# Shaping a nanobody against an addiction module protein

A tyrosine sits at the centre of this binding site, with an aspartate about one helical turn away on either side. It belongs to the target, an addiction module protein from Micrococcaceae, and the binder is a nanobody (VHH). Nothing here is measured in the laboratory: structures and binding effects alike are computational predictions.

Target sequence: MNSSKLNHYLNDPRGPEEVLPILTAEDLANLLDALYRNLDTPEPEFGAQAWYEMAVEESCRRSAASPDGAAHGVA

Starting nanobody: EVQLVESGGGVVQPGGSLRLSCAASGFLLFVVRLYWYRQAAGIERELIASITLSGSTDYVDSVKGRFTISRDNSENTMYLQMNSLRAEDTGLYYCAADRFRLRGKIVYWGQGTLVTVSS

The two are predicted to dock like this:
Amino acid sequence: MNSSKLNHYLNDPRGPEEVLPILTAEDLANLLDALYRNLDTPEPEFGAQAWYEMAVEESCRRSAASPDGAAHGVA
Amino acid sequence: EVQLVESGGGVVQPGGSLRLSCAASGFLLFVVRLYWYRQAAGIERELIASITLSGSTDYVDSVKGRFTISRDNSENTMYLQMNSLRAEDTGLYYCAADRFRLRGKIVYWGQGTLVTVSS
Repeated sequence: MNSSKLNHYLNDPRGPEEVLPILTAEDLANLLDALYRNLDTPEPEFGAQAWYEMAVEESCRRSAASPDGAAHGVA
Repeated sequence: EVQLVESGGGVVQPGGSLRLSCAASGFLLFVVRLYWYRQAAGIERELIASITLSGSTDYVDSVKGRFTISRDNSENTMYLQMNSLRAEDTGLYYCAADRFRLRGKIVYWGQGTLVTVSS
């Protein structure tokens, strides 16, 4: 995920609480990695830390809700 | 308490295979960036393989095609499959993980598992 795509998330007027629960497992994983890379720079984008923390929580929520390896996406 | 515990090291002949495991407790592996490092005697610890939060992998040239990093979210365990082992692969193998917190990047290290490749 490039920085242009990351900025689309960061500027989404719905915010992370509305966006994160509806992402596919693949999109959530890609977003998490893009946020990690952005935070690992000298000047992270505004809001990147909050999105990262909430994306981690969403990933953990999905893991806790997934019964015993059913055939659904995972984070 | 966060822990990483390596296992699977041992003595193997050249050309042999080993599979190393890194079991995590206190956090989920898929929310961190994951690494394998190795350290031969008298040399600084060397990054050899990594896997990103999205699952993309990277390797140093000396292990490409021979080593495979992977993770199993259901077992909260990362693996390093090592094939075609050579004498120069001998060393202590460490797993590591990092993530961001409010105070910046936090890194967790395992204690290491020994791999000896000898005739």

Numbering runs sequentially along each chain, without an antibody scheme. The central tyrosine, target Tyr36, meets all three of the nanobody's binding loops, CDR1, CDR2 and CDR3. The flanking Asp33 and Asp40 form salt bridges with binder Arg33 and Lys105, respectively. Each round mutates the current lead, initially the starting nanobody, and is judged against it.

## Around the central tyrosine

Round 1 changes Phe100 to Trp in CDR3, where the phenylalanine rests against target Tyr36, Leu39, Asp40 and Tyr52. Affinity is expected to stay about the same, so Phe100 remains. Tryptophan keeps those contacts and adds a hydrogen bond to the Tyr36 backbone, suggesting that a larger ring fits but offers little.

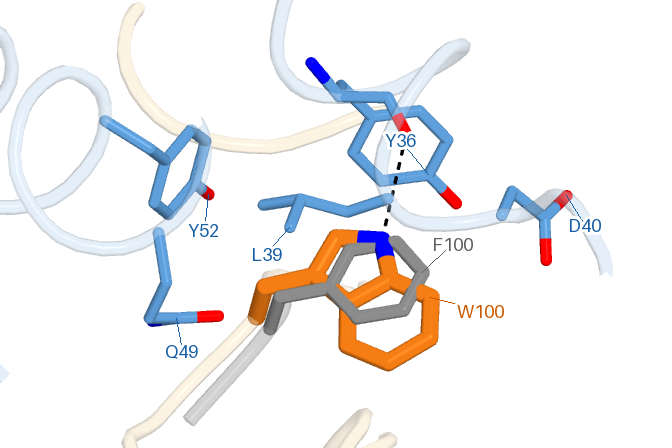
Phe100 to Trp, with the old side chain gray, the new one orange, and target Tyr36, Leu39, Asp40 and Tyr52 blue. Here and below, any dashes link polar atoms that lie close in one sampled model; the description keeps to bonds found in a majority of the models.

Round 2 mutates Leu53 to Ile, at a CDR2 position touching target Leu32, Asp33 and Tyr36. This is expected to enhance affinity, and the variant becomes the current lead. Isoleucine has the same neighbours, while new links appear elsewhere, including a hydrogen bond from binder Ser54 to target Asp33 and a salt bridge from binder Arg99 to target Glu53. Branching nearer the backbone may seat the loop better.

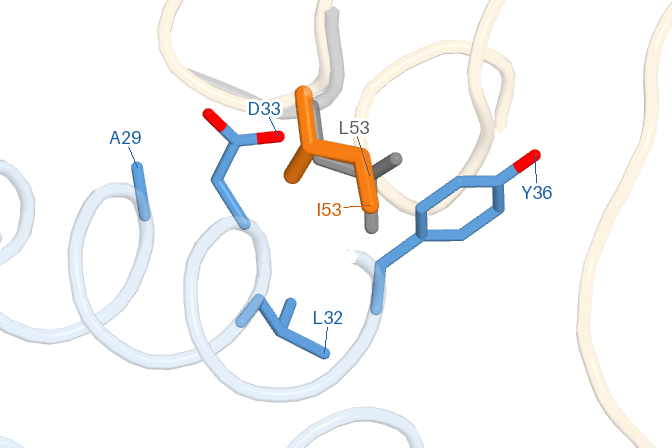
Leu53 to Ile beside target Ala29, Leu32, Asp33 and Tyr36.

Round 3 tries Arg33 to Met in CDR1. The arginine pairs with target Asp33 and leans on Tyr36, but also lies near the positively charged target Arg37. The variant is expected to be a much weaker binder and is dropped. No reliable bound structure emerges, so blaming the missing salt bridge would be a guess.

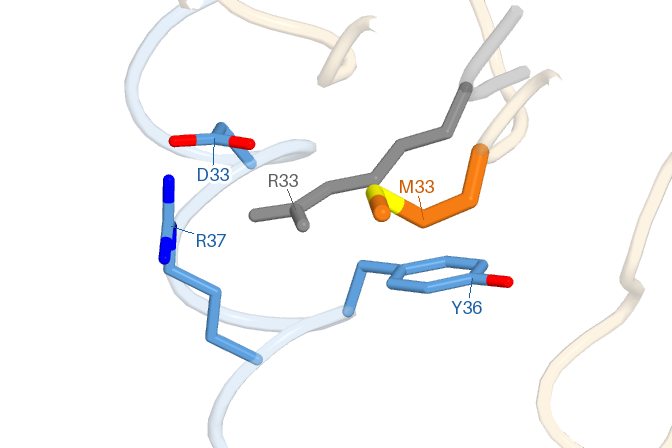
Arg33 to Met near target Asp33, Tyr36 and Arg37.

Round 4 combines Leu28 to Pro, Arg33 to Met and Ser56 to Val. Leu28 touches target Cys60, Ser63 and His72, Arg33 sits as just described, and Ser56 has no stable target contact. Together they are expected to enhance affinity greatly, and all three carry forward.

Pro28 only grazes the target, Val56 makes no lasting contact, and Met33 lies against target Asp33 and Tyr36. Binder Thr52 gains a hydrogen bond to Asp33. Proline may stiffen CDR1 and methionine may relieve repulsion from target Arg37, but no single mutation can take the credit. Set beside round 3, this shows that a mutation harmful alone can belong to a favourable combination.

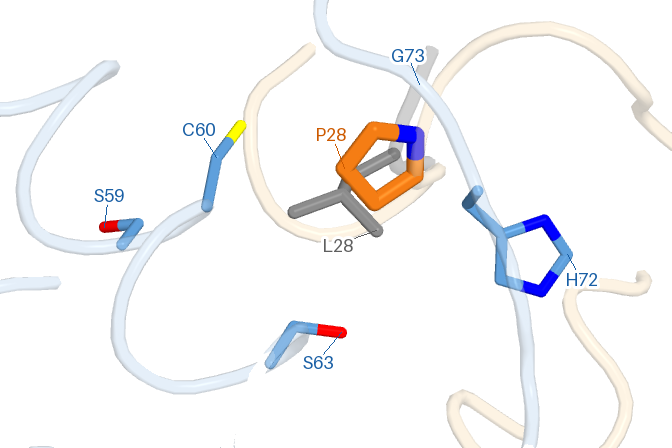
Leu28 to Pro near target Cys60, Ser63, His72 and Gly73.

## CDR2 and CDR3 along the helix

Round 5 changes Thr52 to Arg, replacing that hydrogen-bond partner of target Asp33. A far weaker binder is expected, and threonine stays. Arginine forms a salt bridge with Asp33 but approaches target Arg37. The nanobody shifts, losing the hydrogen bonds from its Tyr35 to target Tyr36 and from its Ile53 backbone to Asp33. Bulk and repulsion probably outweigh the new charge pair.

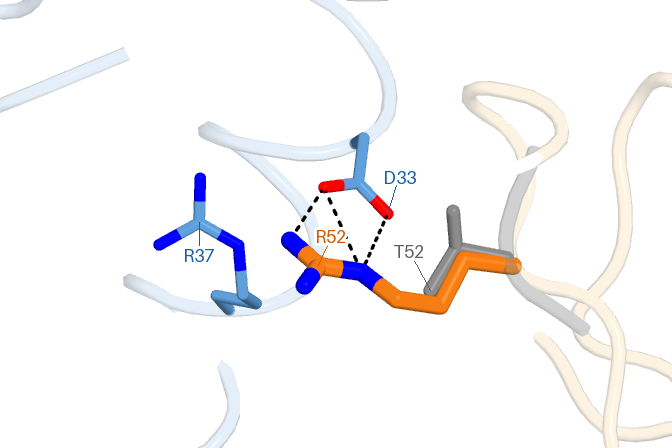
Thr52 to Arg with target Asp33 and Arg37.

Round 6 brings together Pro28 to Thr, Ile53 to Leu and Arg101 to Leu. Pro28 brushes target Cys60 and Gly73, the Ile53 side chain touches target Ala29 and Leu32, and Arg101 has a backbone hydrogen bond to target Gln49. The set is expected to reduce affinity sharply and is discarded. The complex cannot be modelled with confidence, leaving the cause unresolved.

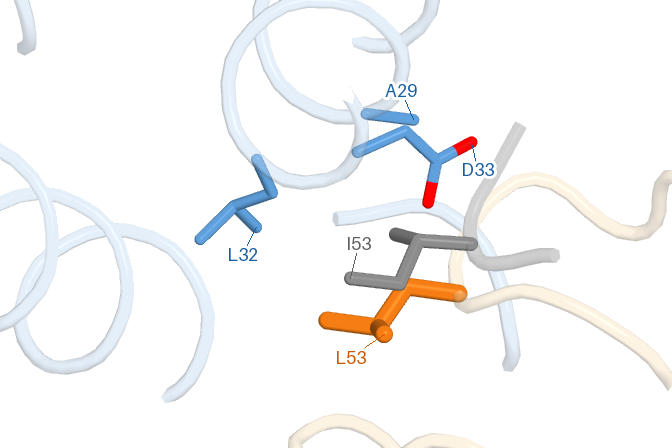
Ile53 to Leu beside target Ala29, Leu32 and Asp33.

Round 7 mutates Asp98 to Leu in CDR3, where the aspartate touches and hydrogen-bonds to target Tyr36. This is expected to reduce affinity, so the current lead stands. Leucine still meets Tyr36 and bonds to it through the backbone, but the binder moves and its Tyr35 loses its own bond to that residue. Aspartate may help organise the polar contacts around the ring.

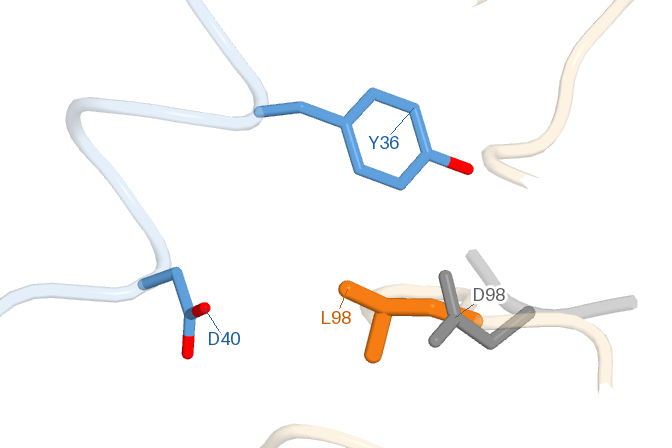
Asp98 to Leu near target Tyr36 and Asp40.

Round 8 tests Ser54 to Pro. This CDR2 serine nestles against target Ala29 and Asn30 and hydrogen-bonds to Asp33 through both side chain and backbone. The variant is expected to be a much weaker binder and is set aside. Proline touches Asp33 but has neither a hydroxyl nor a backbone NH to donate. Binder Thr52 and Ile53 also lose their bonds to Asp33, suggesting an interdependent network.

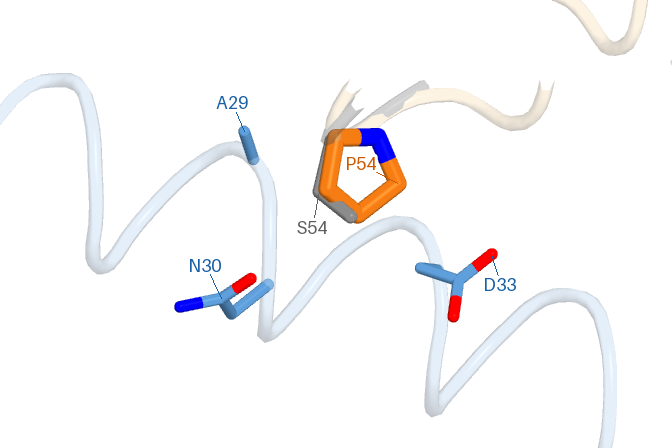
Ser54 to Pro with target Ala29, Asn30 and Asp33.

Round 9 joins Val31 to Tyr, Thr52 to His and Asp98 to Leu. The original residues contact target Val56, Asp33 and Tyr36, respectively. The trio is expected to reduce affinity greatly, and none is kept. No dependable binding arrangement is found. Crowding and lost hydrogen bonds are plausible causes, though the mutations' shares cannot be separated.

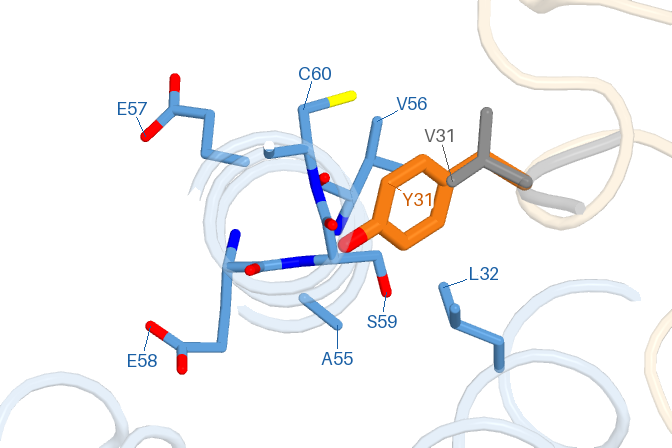
Val31 to Tyr, overlaid on the earlier design's pose, near target Leu32, Val56 and Ser59.

Round 10 changes Ser54 to Asn, again replacing the serine bonded to target Asp33. A weaker binder is expected, so serine remains. Asparagine hydrogen-bonds to target Asn30, but neither it nor binder Thr52 now bonds to Asp33. Polarity alone seems insufficient, and serine's small size probably matters too.

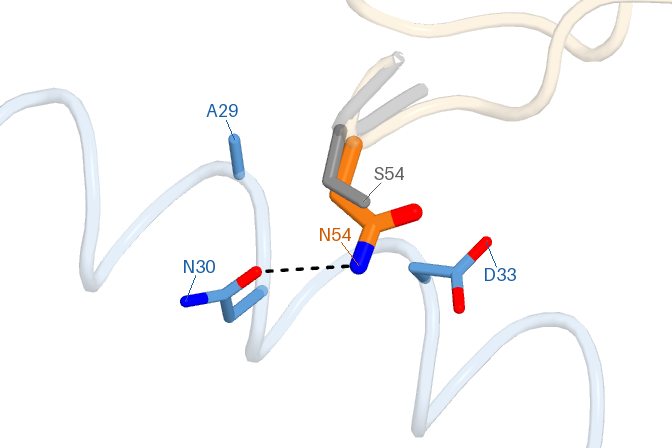
Ser54 to Asn beside target Ala29, Asn30 and Asp33.

## The rim and centre of the interface

Round 11 mutates Phe30 to Tyr in CDR1, whose ring lies on target Ser59 and Ser63. The mutation is expected to reduce affinity substantially and is not adopted. Tyrosine stays on Ser59 and hydrogen-bonds to Ser63, while binder Met33 loses contact with target Asp33. These modest differences do not explain so large an effect.

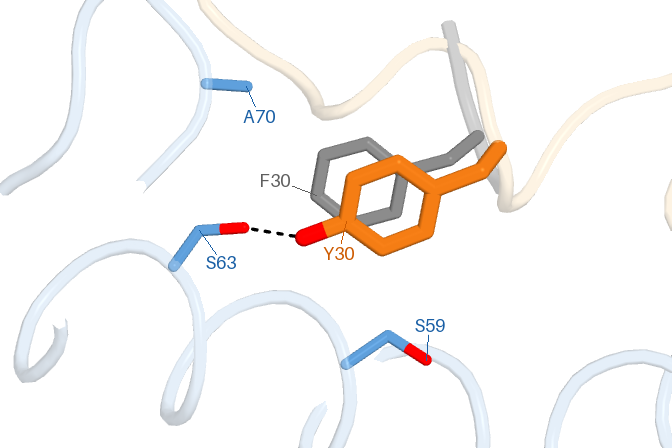
Phe30 to Tyr near target Ser59, Ser63 and Ala70.

Round 12 tries Phe100 to Tyr, on the ring surrounded by target Tyr36, Leu39, Asp40 and Tyr52. This variant is expected to be a weaker binder, and phenylalanine stays. Tyrosine keeps the contacts and adds hydrogen bonds to Asp40 and the Leu39 backbone. Since the larger tryptophan is tolerated in round 1, the cost may lie in stripping water from the hydroxyl.

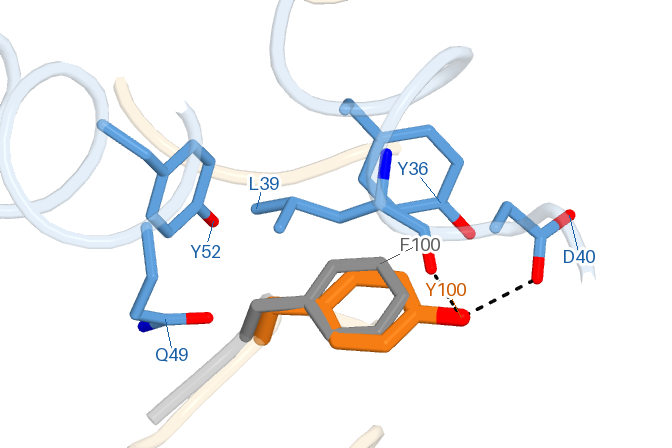
Phe100 to Tyr among target Tyr36, Leu39, Asp40 and Tyr52.

Round 13 changes Ser54 to His, at the position facing target Ala29, Asn30 and Asp33. A far weaker binder is expected, leaving the current lead unchanged. There is no trustworthy model of the complex, but the outcome agrees with proline and asparagine in suggesting a need for a small hydrogen-bond donor.

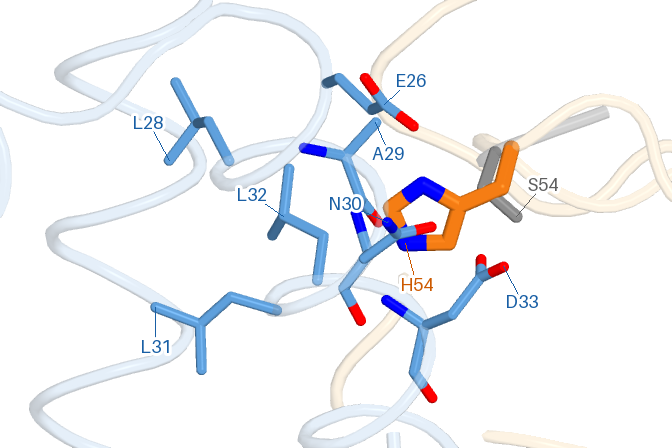
Ser54 to His, overlaid on the earlier design's pose, near target Ala29, Asn30 and Asp33.

Round 14 mutates Arg101 to Ser in CDR3, where the arginine's contact is a backbone hydrogen bond to target Gln49. This is expected to enhance affinity and joins the current lead. Serine only skims Gln49, but neighbouring binder Leu102 now settles against it. Trimming a long side chain with no steady partner may let the loop fit more closely.

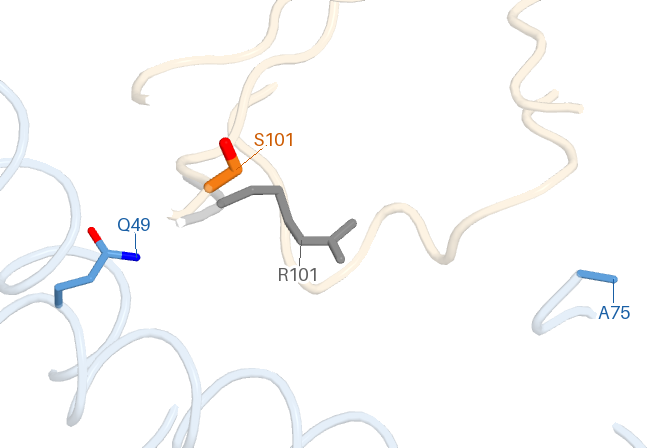
Arg101 to Ser with target Gln49 and Ala75.

Round 15 tests Phe30 to Asn, with the ring now touching target Ser59, Cys60 and Ser63. The variant is expected to be a stronger binder and becomes the current lead. Asparagine hydrogen-bonds to Ser63, and binder Pro28 comes to rest on Cys60. Tyrosine also bonds to Ser63, so that bond alone cannot explain the gain; making it with a compact side chain may be what counts.

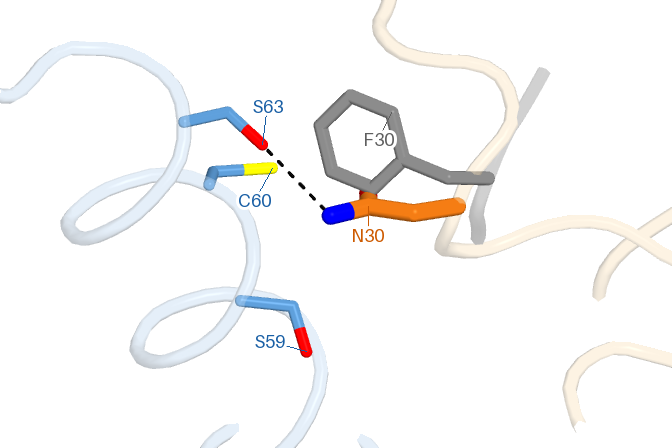
Phe30 to Asn beside target Ser59, Cys60 and Ser63.

Round 16 changes Asp98 to Tyr, replacing a hydrogen-bond partner of target Tyr36. It is expected to reduce affinity sharply and is rejected. The new ring touches Tyr36 without bonding to it, and binder Tyr35 and Lys105 lose their hydrogen bonds to it as well. As with leucine, removing the aspartate appears to unsettle the surrounding network.

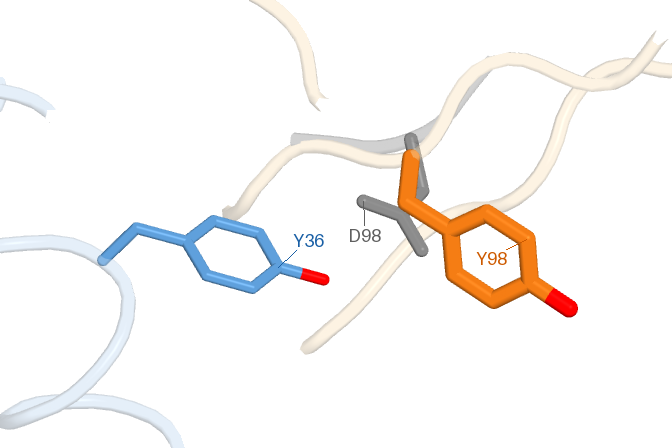
Asp98 to Tyr next to target Tyr36.

## The interface as a whole

The best design is the lead from round 15, which is expected to be a far stronger binder than the starting nanobody. It carries Leu28 to Pro, Phe30 to Asn, Arg33 to Met, Leu53 to Ile, Ser56 to Val and Arg101 to Ser.

Final nanobody: EVQLVESGGGVVQPGGSLRLSCAASGFPLNVVMLYWYRQAAGIERELIASITISGVTDYVDSVKGRFTISRDNSENTMYLQMNSLRAEDTGLYYCAADRFSLRGKIVYWGQGTLVTVSS

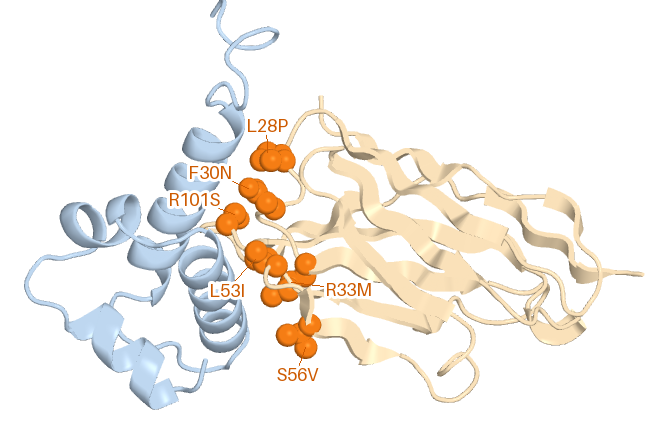
The final complex, with the target pale blue, the binder pale orange and side chains that differ from the start as orange spheres.

The predictions favor a binder that preserves two polar networks. Its Thr52, Ile53 backbone and small Ser54 hold target Asp33, while its Tyr35, Asp98 and Lys105 hold target Tyr36, with the lysine also pairing with Asp40. Alongside these, they favor a largely nonpolar aromatic ring at binder position 100, isoleucine at 53, and compact polar side chains at 30 and 101. Met33 is supported only as introduced with Pro28 and Val56.

They disfavor bulky residues at binder position 52, replacing Ser54 or Asp98, and tyrosine at 30 or 100. On this target, an added hydrogen bond or salt bridge does not ensure higher predicted affinity, especially when it disturbs the bonds already in place.